Interviewer: How does a binder grip a site where an exposed strand and oily side chains lie beside a helix studded with acidic residues? The target is a DUF469 family protein from Vibrio.

Its sequence is: MMNQKSKRLRKKLFLGEFAKFGVEVKFQFDYEDGQDSERFFDDFFTFLGDQDLTFYGGHSKSDFSAVVLSQGRYTSITDKDRAEIEHWLNTHKLCSDIVVSEAVDLKNII

The starting minibinder, 87 residues long, is: MEKLEERLKSPLKIFFELDKEGELDLSFFPEEGEEEILEEIKEELKESFEDYESIKHRIFKNGRGAVFKIKTKDEIFYFYMMLPKKQ

Predicted starting complex, target first:
């Protein structure tokens, strides 16, 4: 029996040597529909993008929840990335009660 | 626990599965395909937010992200995602 199928499957499912780690991010967000919120997200997208990171997430009221991943297909978020995200958020007054998780396997996030 | 987190799992999973075949490169959206991808995400959001009354999206001014505003009877949800950096 061939193992080539399991290697391709490991790549497709981000398993073993192809595992990808991201982080979960949560904070209280003082959202108001307006220039401050627009500027915040423009700046956040720029910060993450310049670090080769991306995110998916949102809020309903003040509870913001997101997942941050490296833009590289098989690249995991680093401890440095985690620290920089936490620091960045802590410098912004729209964000409070910030929690950035330890690195989590993408398979366990979704 | 959070309703938003649970509702977003399916859209993220679909996006992930499209990427696993090499069909969608998360690091690059071609300019002509950008709105098509956003429409695909919107359709998945409709399934995850079956109680929706409207779902609208827009791209932020710097072009680096999009937001979907999902109105339901009782609550408004905002889902944000980044778009690939343009050259």
């Amino acid at each position: 029996m061939m193992n080539q199928k399991s290697k391709r499957l490991r790549k497709k499912l981000f398993l073993g040597e192809f595992a990808k780690f991201g982080v979960e991010v949560k904070f209280q967000f003082d959202y108001e529909d307006g220039q401050d919120s627009e500027r915040f997200f423009d700046d956040f997208f720029t910060f993450l993008g310049d670090q080769d990171l991306t995110f998916y997430g949102g809020h309903s009221k003040s509870d913001f929840s997101a997942v941050v991943l490296s833009q590289g297909r098989y690249t995991s978020i680093t401890d440095k990335d985690r620290a920089e995200i936490e620091h960045w958020l802590n410098t912004h007054k729209l964000c409070s009660d910030i929690v950035v998780s330890e690195a989590v396997d993408l398979k366990n996030i979704i | 626990m959070e309703k938003l987190e649970e509702r977003l799992k399916s859209p993220l999973k679909i996006f992930f599965e499209l990427d696993k075949e090499g069909e969608l490169d998360l690091s690059f959206f071609p300019e002509e395909g950008e709105e098509e991808i956003l429409e695909e995400i919107k359709e998945e959001l409709k399934e995850s937010f079956e109680d929706y009354e409207s779902i609208k999206h827009r791209i932020f001014k710097n072009g680096r992200g999009a937001v979907f505003k999902i109105k339901t009877k009782d609550e408004i949800f905002y889902f944000y995602m980044m778009l690939p950096k343009k050259q």

Designer: It has to satisfy backbone hydrogen bonds, cover nonpolar surface and accommodate charge. Here the binder's third strand pairs with the target strand, with its first helix on one side and a loop on the other. All structures and binding changes here are computational predictions, not observations. Each candidate is compared with the template, the best design so far.

Interviewer: What do the binder mutations E2L and F16L do?

Designer: They are predicted to be neutral and are not kept. In the binder's first helix, Leu16 still meets target Phe14 and Leu106, giving up target Ile110 while its backbone hydrogen-bonds to target Arg73. Binder position 2 has no lasting contact either way.

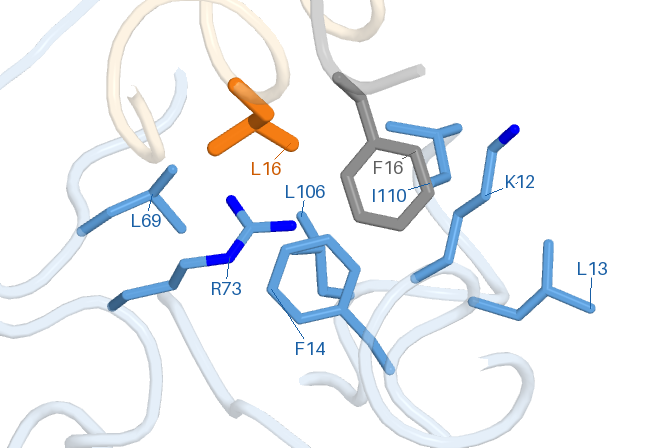
F16L is shown near target Phe14, Arg73, Leu106 and Ile110, with the old side chain gray, the new one orange and target residues blue. The close-ups each come from a single predicted structure, whose polar contacts are dashed; the text follows the consensus of the predictions, so the two can differ.

Interviewer: And L12Y with R58A?

Designer: Computed binding holds level, so the template stays. The binder's Tyr12 reaches beyond target Tyr56 and Ile110 to Leu69 and Leu106, while Ala58, in its first strand, loses the salt bridge to target Glu38. Gain and loss may cancel, or both may matter little.

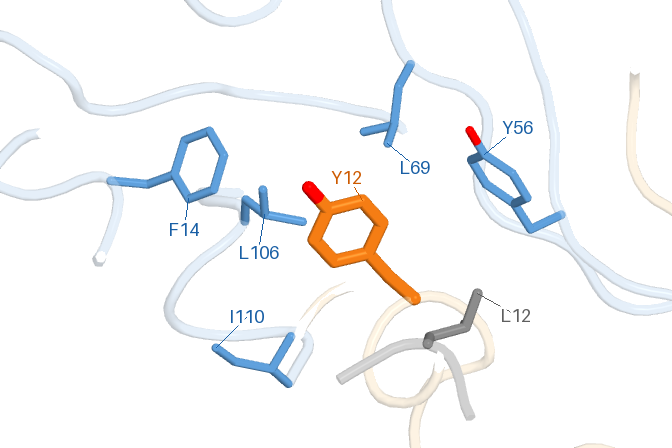
L12Y is shown with target Tyr56, Leu69, Leu106 and Ile110.

Interviewer: What about K20L and E21Q, further along the binder's first helix?

Designer: Affinity is expected to stay about the same, and neither is retained. Binder position 20 exchanges target Lys12 for Phe14, a reasonable partner for leucine, and position 21 loses a faint contact with target Lys12.

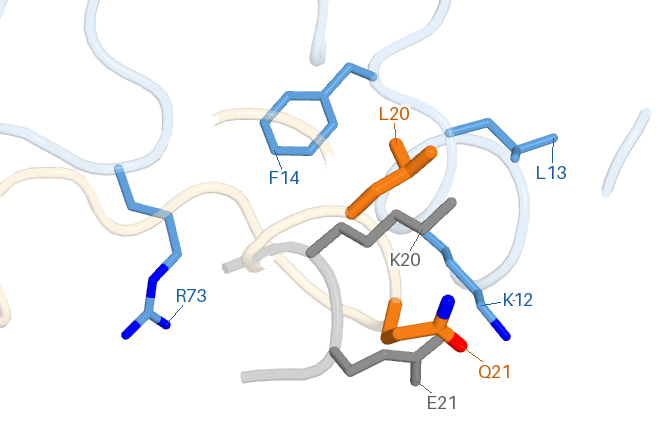
K20L and E21Q appear beside target Lys12 and Phe14.

Interviewer: How do L45I and F60Y fare?

Designer: The candidate ties in the prediction, leaving the template unchanged. In the binder loop, Tyr60 preserves phenylalanine's contacts with target Glu38, Phe41 and Phe45 and adds Asp42, though binder Asn62 stops resting against that aspartate. Position 45, in the binder's second helix, stays off the interface.

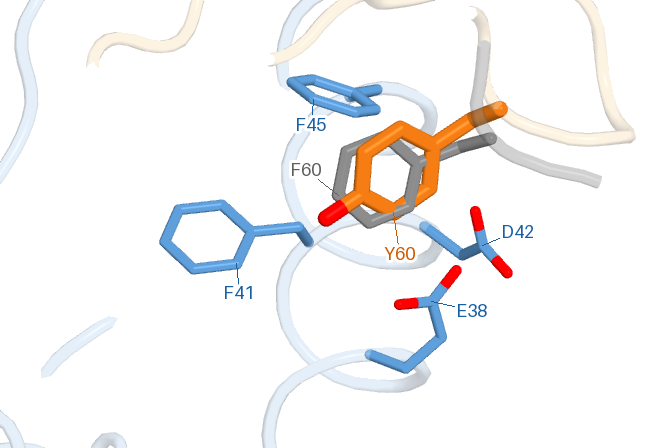
F60Y is drawn with target Glu38, Phe41, Asp42 and Phe45.

Interviewer: What happens with E21Y and Y78N?

Designer: The pair is predicted to be neutral and is set aside. On the binder's pairing strand, Asn78 loses the ring's contact with target Tyr31. It remains paired with target His59 and adds a hydrogen bond to that residue's backbone, which may compensate. Binder Tyr21 only grazes target Arg73.

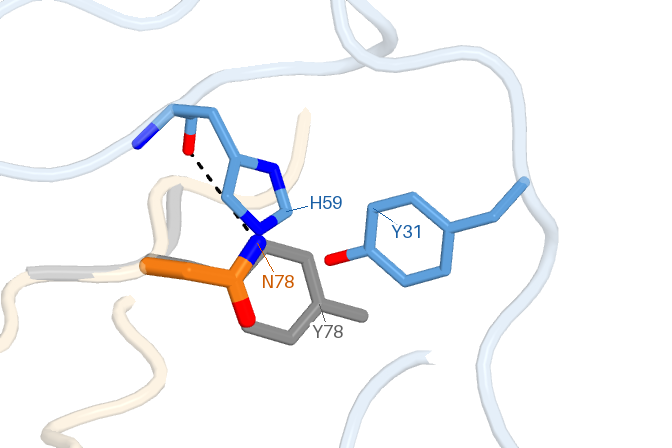
Y78N is shown beside target Tyr31 and His59.

Interviewer: And E5I with Y80L?

Designer: Computed binding goes down. Binder Tyr80, on the pairing strand, lies among target Phe41, Phe55, Gly58 and Phe64 and hydrogen-bonds to target His59. Leucine still finds aromatic neighbors but cannot make that bond. In the binder helix, Ile5 forfeits the salt bridge to target Lys26. Either polar loss could be responsible.

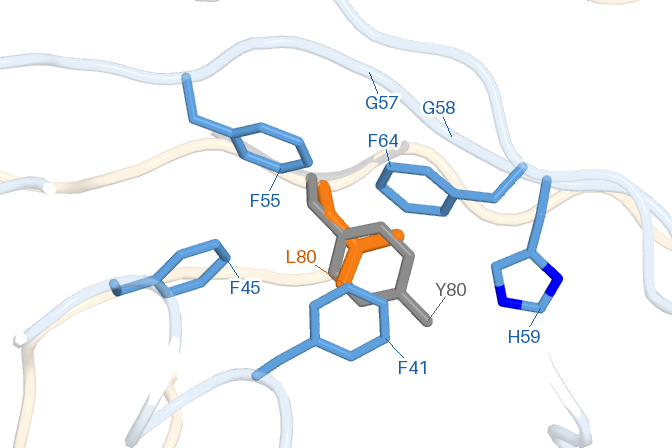
Y80L appears among target Phe41, Phe55, His59 and Phe64.

Interviewer: What do K9E and N62L bring?

Designer: No appreciable change in computed binding, so neither carries forward. Leu62 in the binder loop still touches target Asp42, without asparagine's hydrogen bond to its backbone, which suggests that bond is dispensable. Binder position 9 merely brushes the target's tail before and after.

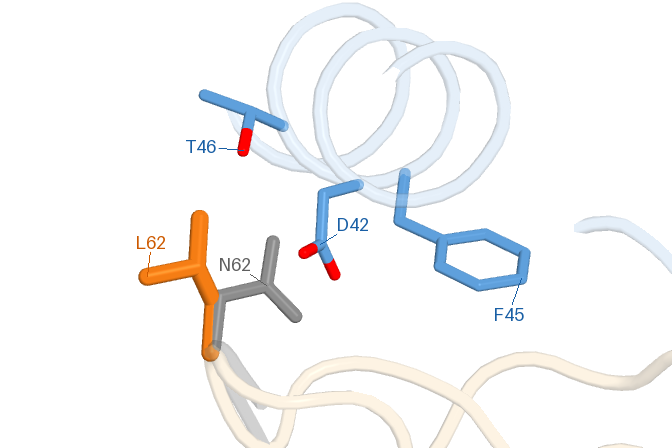
N62L is drawn with target Asp42, Phe45 and Thr46.

Interviewer: How about F15M and K85Q?

Designer: This candidate comes out ahead in the prediction and becomes the template. Binder Met15 lies against target Tyr56 as phenylalanine did, and binder position 85 remains uninvolved. Elsewhere on the first helix, Leu4 gains target Asp63, Phe64 and Ser65, while binder Glu5 releases that serine. Flexible methionine may let the helix settle differently, but neither mutation is tested alone.

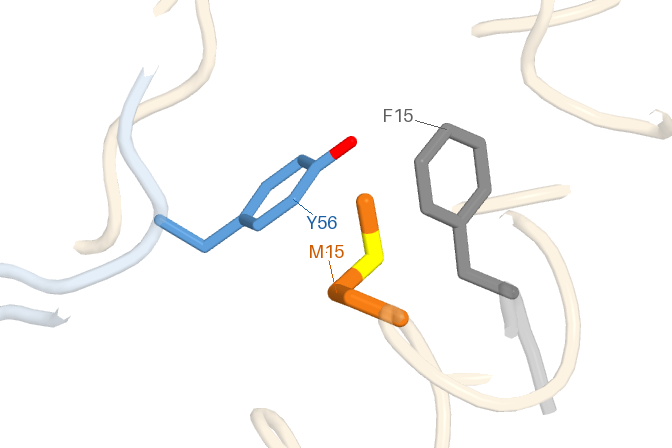
F15M is shown next to target Tyr56.

Interviewer: What follows from N62D and R64E?

Designer: They are expected to reduce affinity. Binder Asn62 holds target Asp42, and binder Arg64 lies across target Phe45 and Thr46 while forming a salt bridge with target Asp50. The replacements lose nearly all of this, plausibly because an acidic helix repels added carboxylates.

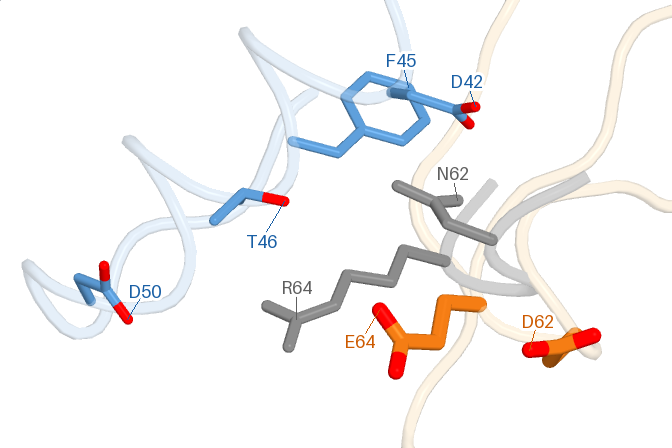
R64E and N62D appear with target Asp42, Phe45, Thr46 and Asp50.

Interviewer: And F60L with R64F, in the same loop?

Designer: That combination is computed to be unfavorable. Binder Leu60 no longer reaches target Phe41, and phenylalanine at binder position 64 retains only target Thr46. Nonpolar character alone seems insufficient where the template supplies a ring's reach and a positive charge.

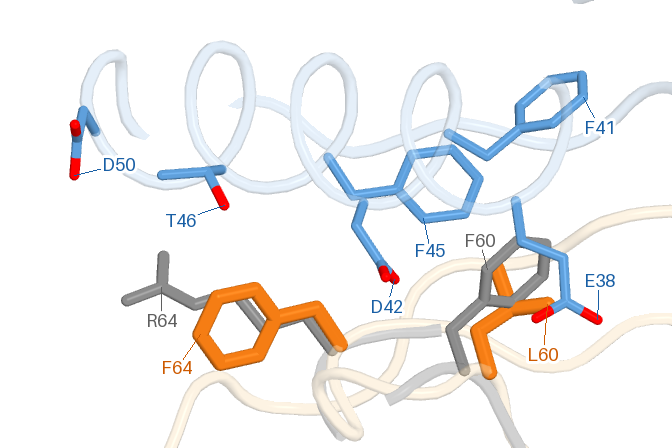
F60L and R64F are shown with target Phe41, Phe45, Thr46 and Asp50.

Interviewer: Where do F77Y and Y78T land?

Designer: Behind the template in the prediction. Binder position 77 still contacts target Ser60. Binder Thr78 keeps the backbone pairing with target His59 but loses target Tyr31, without the extra hydrogen bond that asparagine makes there. That difference may matter, although the partner mutation and template differ too.

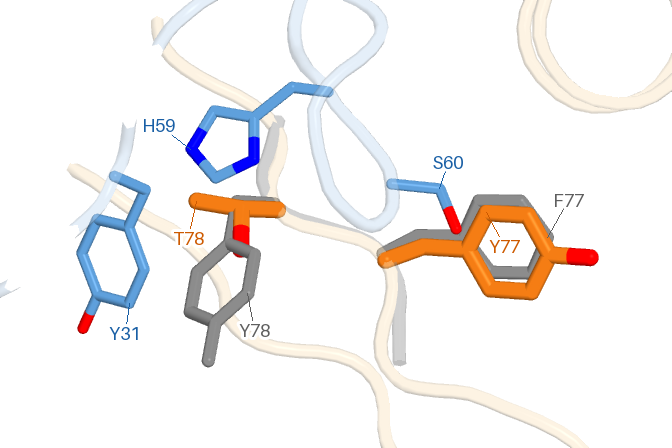
Y78T and F77Y are drawn beside target Tyr31, His59 and Ser60.

Interviewer: What about L24I and M82E?

Designer: They are predicted to be deleterious. Met82, on the binder's pairing strand, nestles among target Phe45, Leu48, Thr54 and Phe55. Glutamate instead meets target Gly49 and Gln71, and the binder repositions, probably because burying a charge in that oily patch is costly. Binder position 24 also loses target Tyr56.

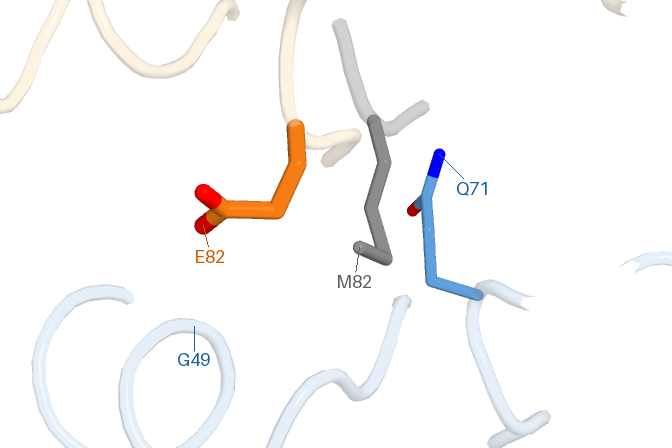
M82E is shown near target Gly49 and Gln71, with the old binder overlaid on the new pose.

Interviewer: How do E21D and G65A compare?

Designer: Computed binding drops. Binder position 21 trades a glancing contact with target Arg73 for one with Lys12. Ala65, in the binder's second strand, meets target Phe45 more fully, while binder Leu4 loses target Asp63, Phe64 and Ser65. The local contacts offer no clear explanation.

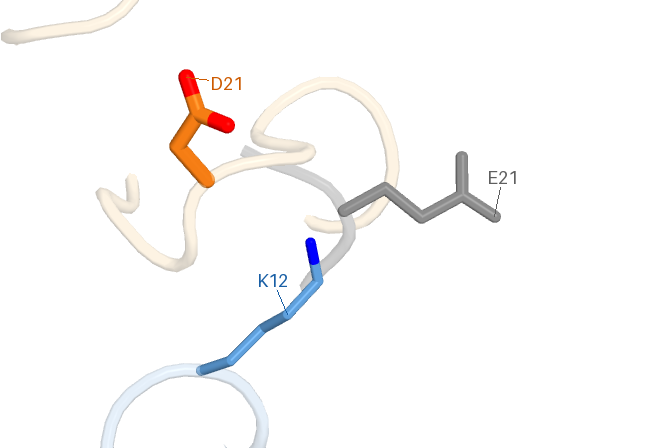
E21D appears near target Lys12, with the old binder superimposed on the new pose.

Interviewer: And F79P with Y80A?

Designer: The candidate comes out behind in the prediction. Binder Ala80 keeps its backbone bond to target Gly57 but loses target Gly58, His59 and Phe64. Binder Pro79 only skims the target glycines, and proline generally suits strands poorly. Lost bulk and backbone strain could both contribute.

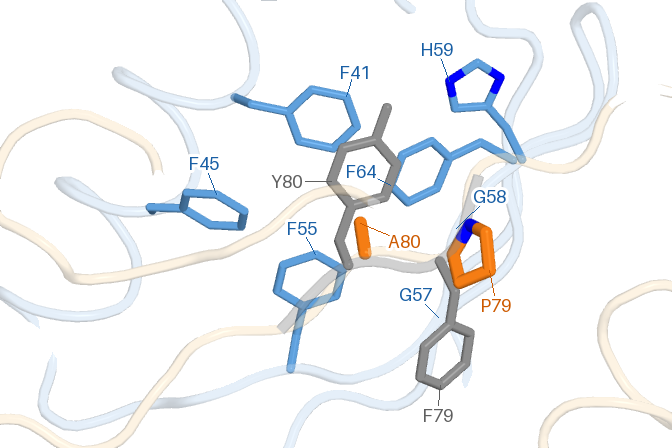
Y80A and F79P are shown with target Phe41, Phe55, Gly57, Gly58, His59 and Phe64.

Interviewer: What is the effect of K13R and F16Q?

Designer: Reduced affinity is expected. Binder position 13 keeps target Ile110, while position 16 moves from target Tyr56, Val67 and Ile109 to Leu106 and Ile110. Since leucine is tolerated there in an earlier candidate, glutamine's polarity is a likelier problem on this greasy surface than the missing ring.

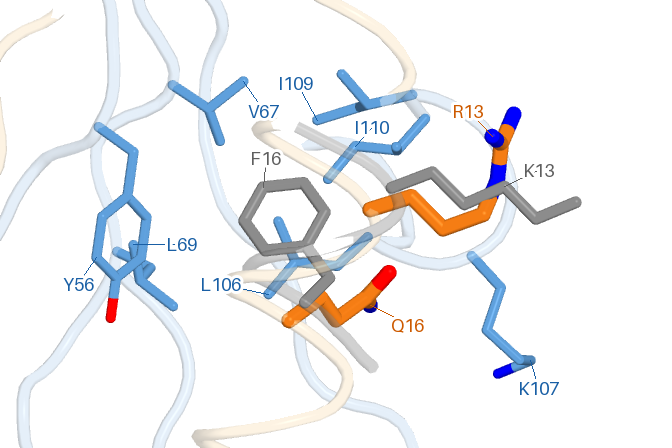
F16Q and K13R appear among target Tyr56, Val67, Leu106, Ile109 and Ile110.

Interviewer: What about E5H and F60R?

Designer: Together they are computed to be unfavorable. Binder Arg60 gains a salt bridge to target Asp42 and a hydrogen bond to the backbone of target Glu38, but abandons target Phe41 and Phe45. Binder His5 swaps the salt bridge with target Lys26 for a hydrogen bond to target Glu24. The new polar contacts apparently do not repay those losses.

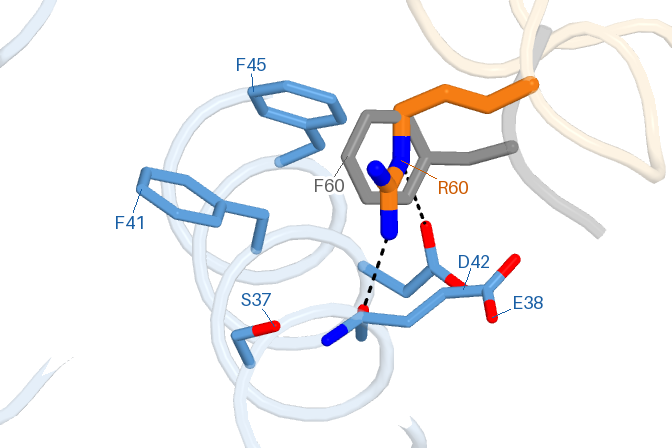
F60R is drawn with target Glu38, Phe41, Asp42 and Phe45.

Interviewer: And F60Y with F79L?

Designer: Computed binding goes up, and this becomes the template. Binder Tyr60 keeps a ring against target Phe41 and Phe45 while also reaching target Asp42. Binder Leu79 makes only light contact with target Gly57 and Gly58, which binder Leu12 and Leu8 now cover. The smaller side chain may make room for the helix. Because F60Y is predicted to be neutral alongside L45I, the gain may depend on F79L or on the combination in this template.

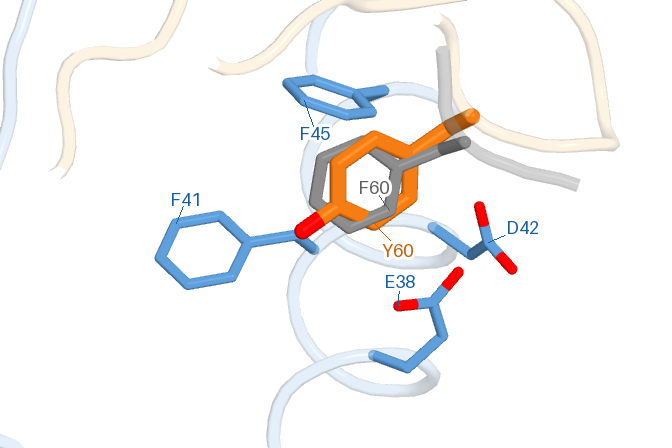
F60Y appears beside target Glu38, Phe41, Asp42 and Phe45.

Interviewer: How do K13W and R64I fare?

Designer: They come out far behind in the prediction. Binder Trp13 loses lysine's contact with target Ile110, and binder Ile64 loses both target Thr46 and the salt bridge to target Asp50. The binder shifts on the target, perhaps because its helix and loop are loosened at once.

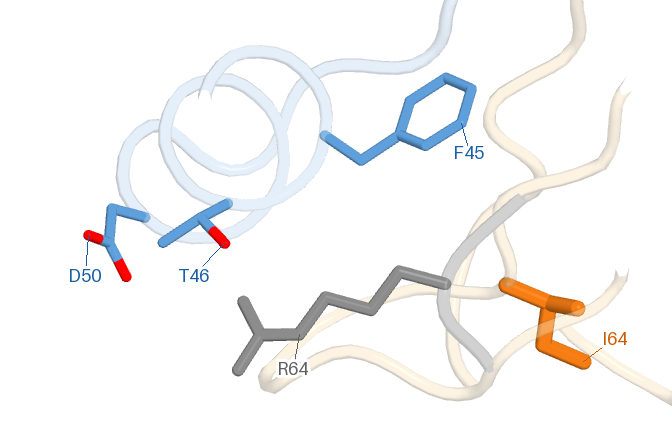
R64I is shown with target Phe45, Thr46 and Asp50.

Interviewer: Which design is best overall?

Designer: The one carrying F15M, F60Y, F79L and K85Q. It comes out far ahead of the start in the prediction, and its interface is modelled with confidence.

Its sequence is: MEKLEERLKSPLKIMFELDKEGELDLSFFPEEGEEEILEEIKEELKESFEDYESIKHRIYKNGRGAVFKIKTKDEIFYLYMMLPQKQ

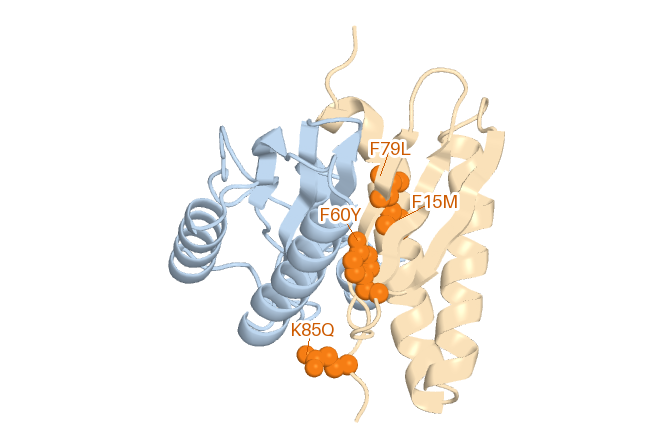
The final complex is shown with the target pale blue, the binder pale orange and the side chains changed from the start as orange spheres.

Interviewer: So what does this target want from a binder?

Designer: The predictions favor a strand paired along target Gly57 to Ser60, with side chains that reach the neighboring aromatic surface. Binder Tyr80 supplies bulk and a hydrogen bond, and Met82 supplies an uncharged chain for the patch around target Leu48. Binder position 78 accepts tyrosine or asparagine, and leucine suits position 79 in the best design.

In the binder loop, they favor an aromatic ring at 60 against target Phe41 and Phe45, and arginine at 64 facing target Asp50. On the binder's first helix, they favor a nonpolar residue at 16, and the best design has methionine at 15 and keeps Glu5 paired with target Lys26.

They argue against acids in the binder loop facing target Asp42 and Asp50, a charge at binder position 60 or 82, glutamine at 16, proline in the pairing strand and a smaller residue at 80. Since the mutations come in pairs, each single-position preference remains an inference.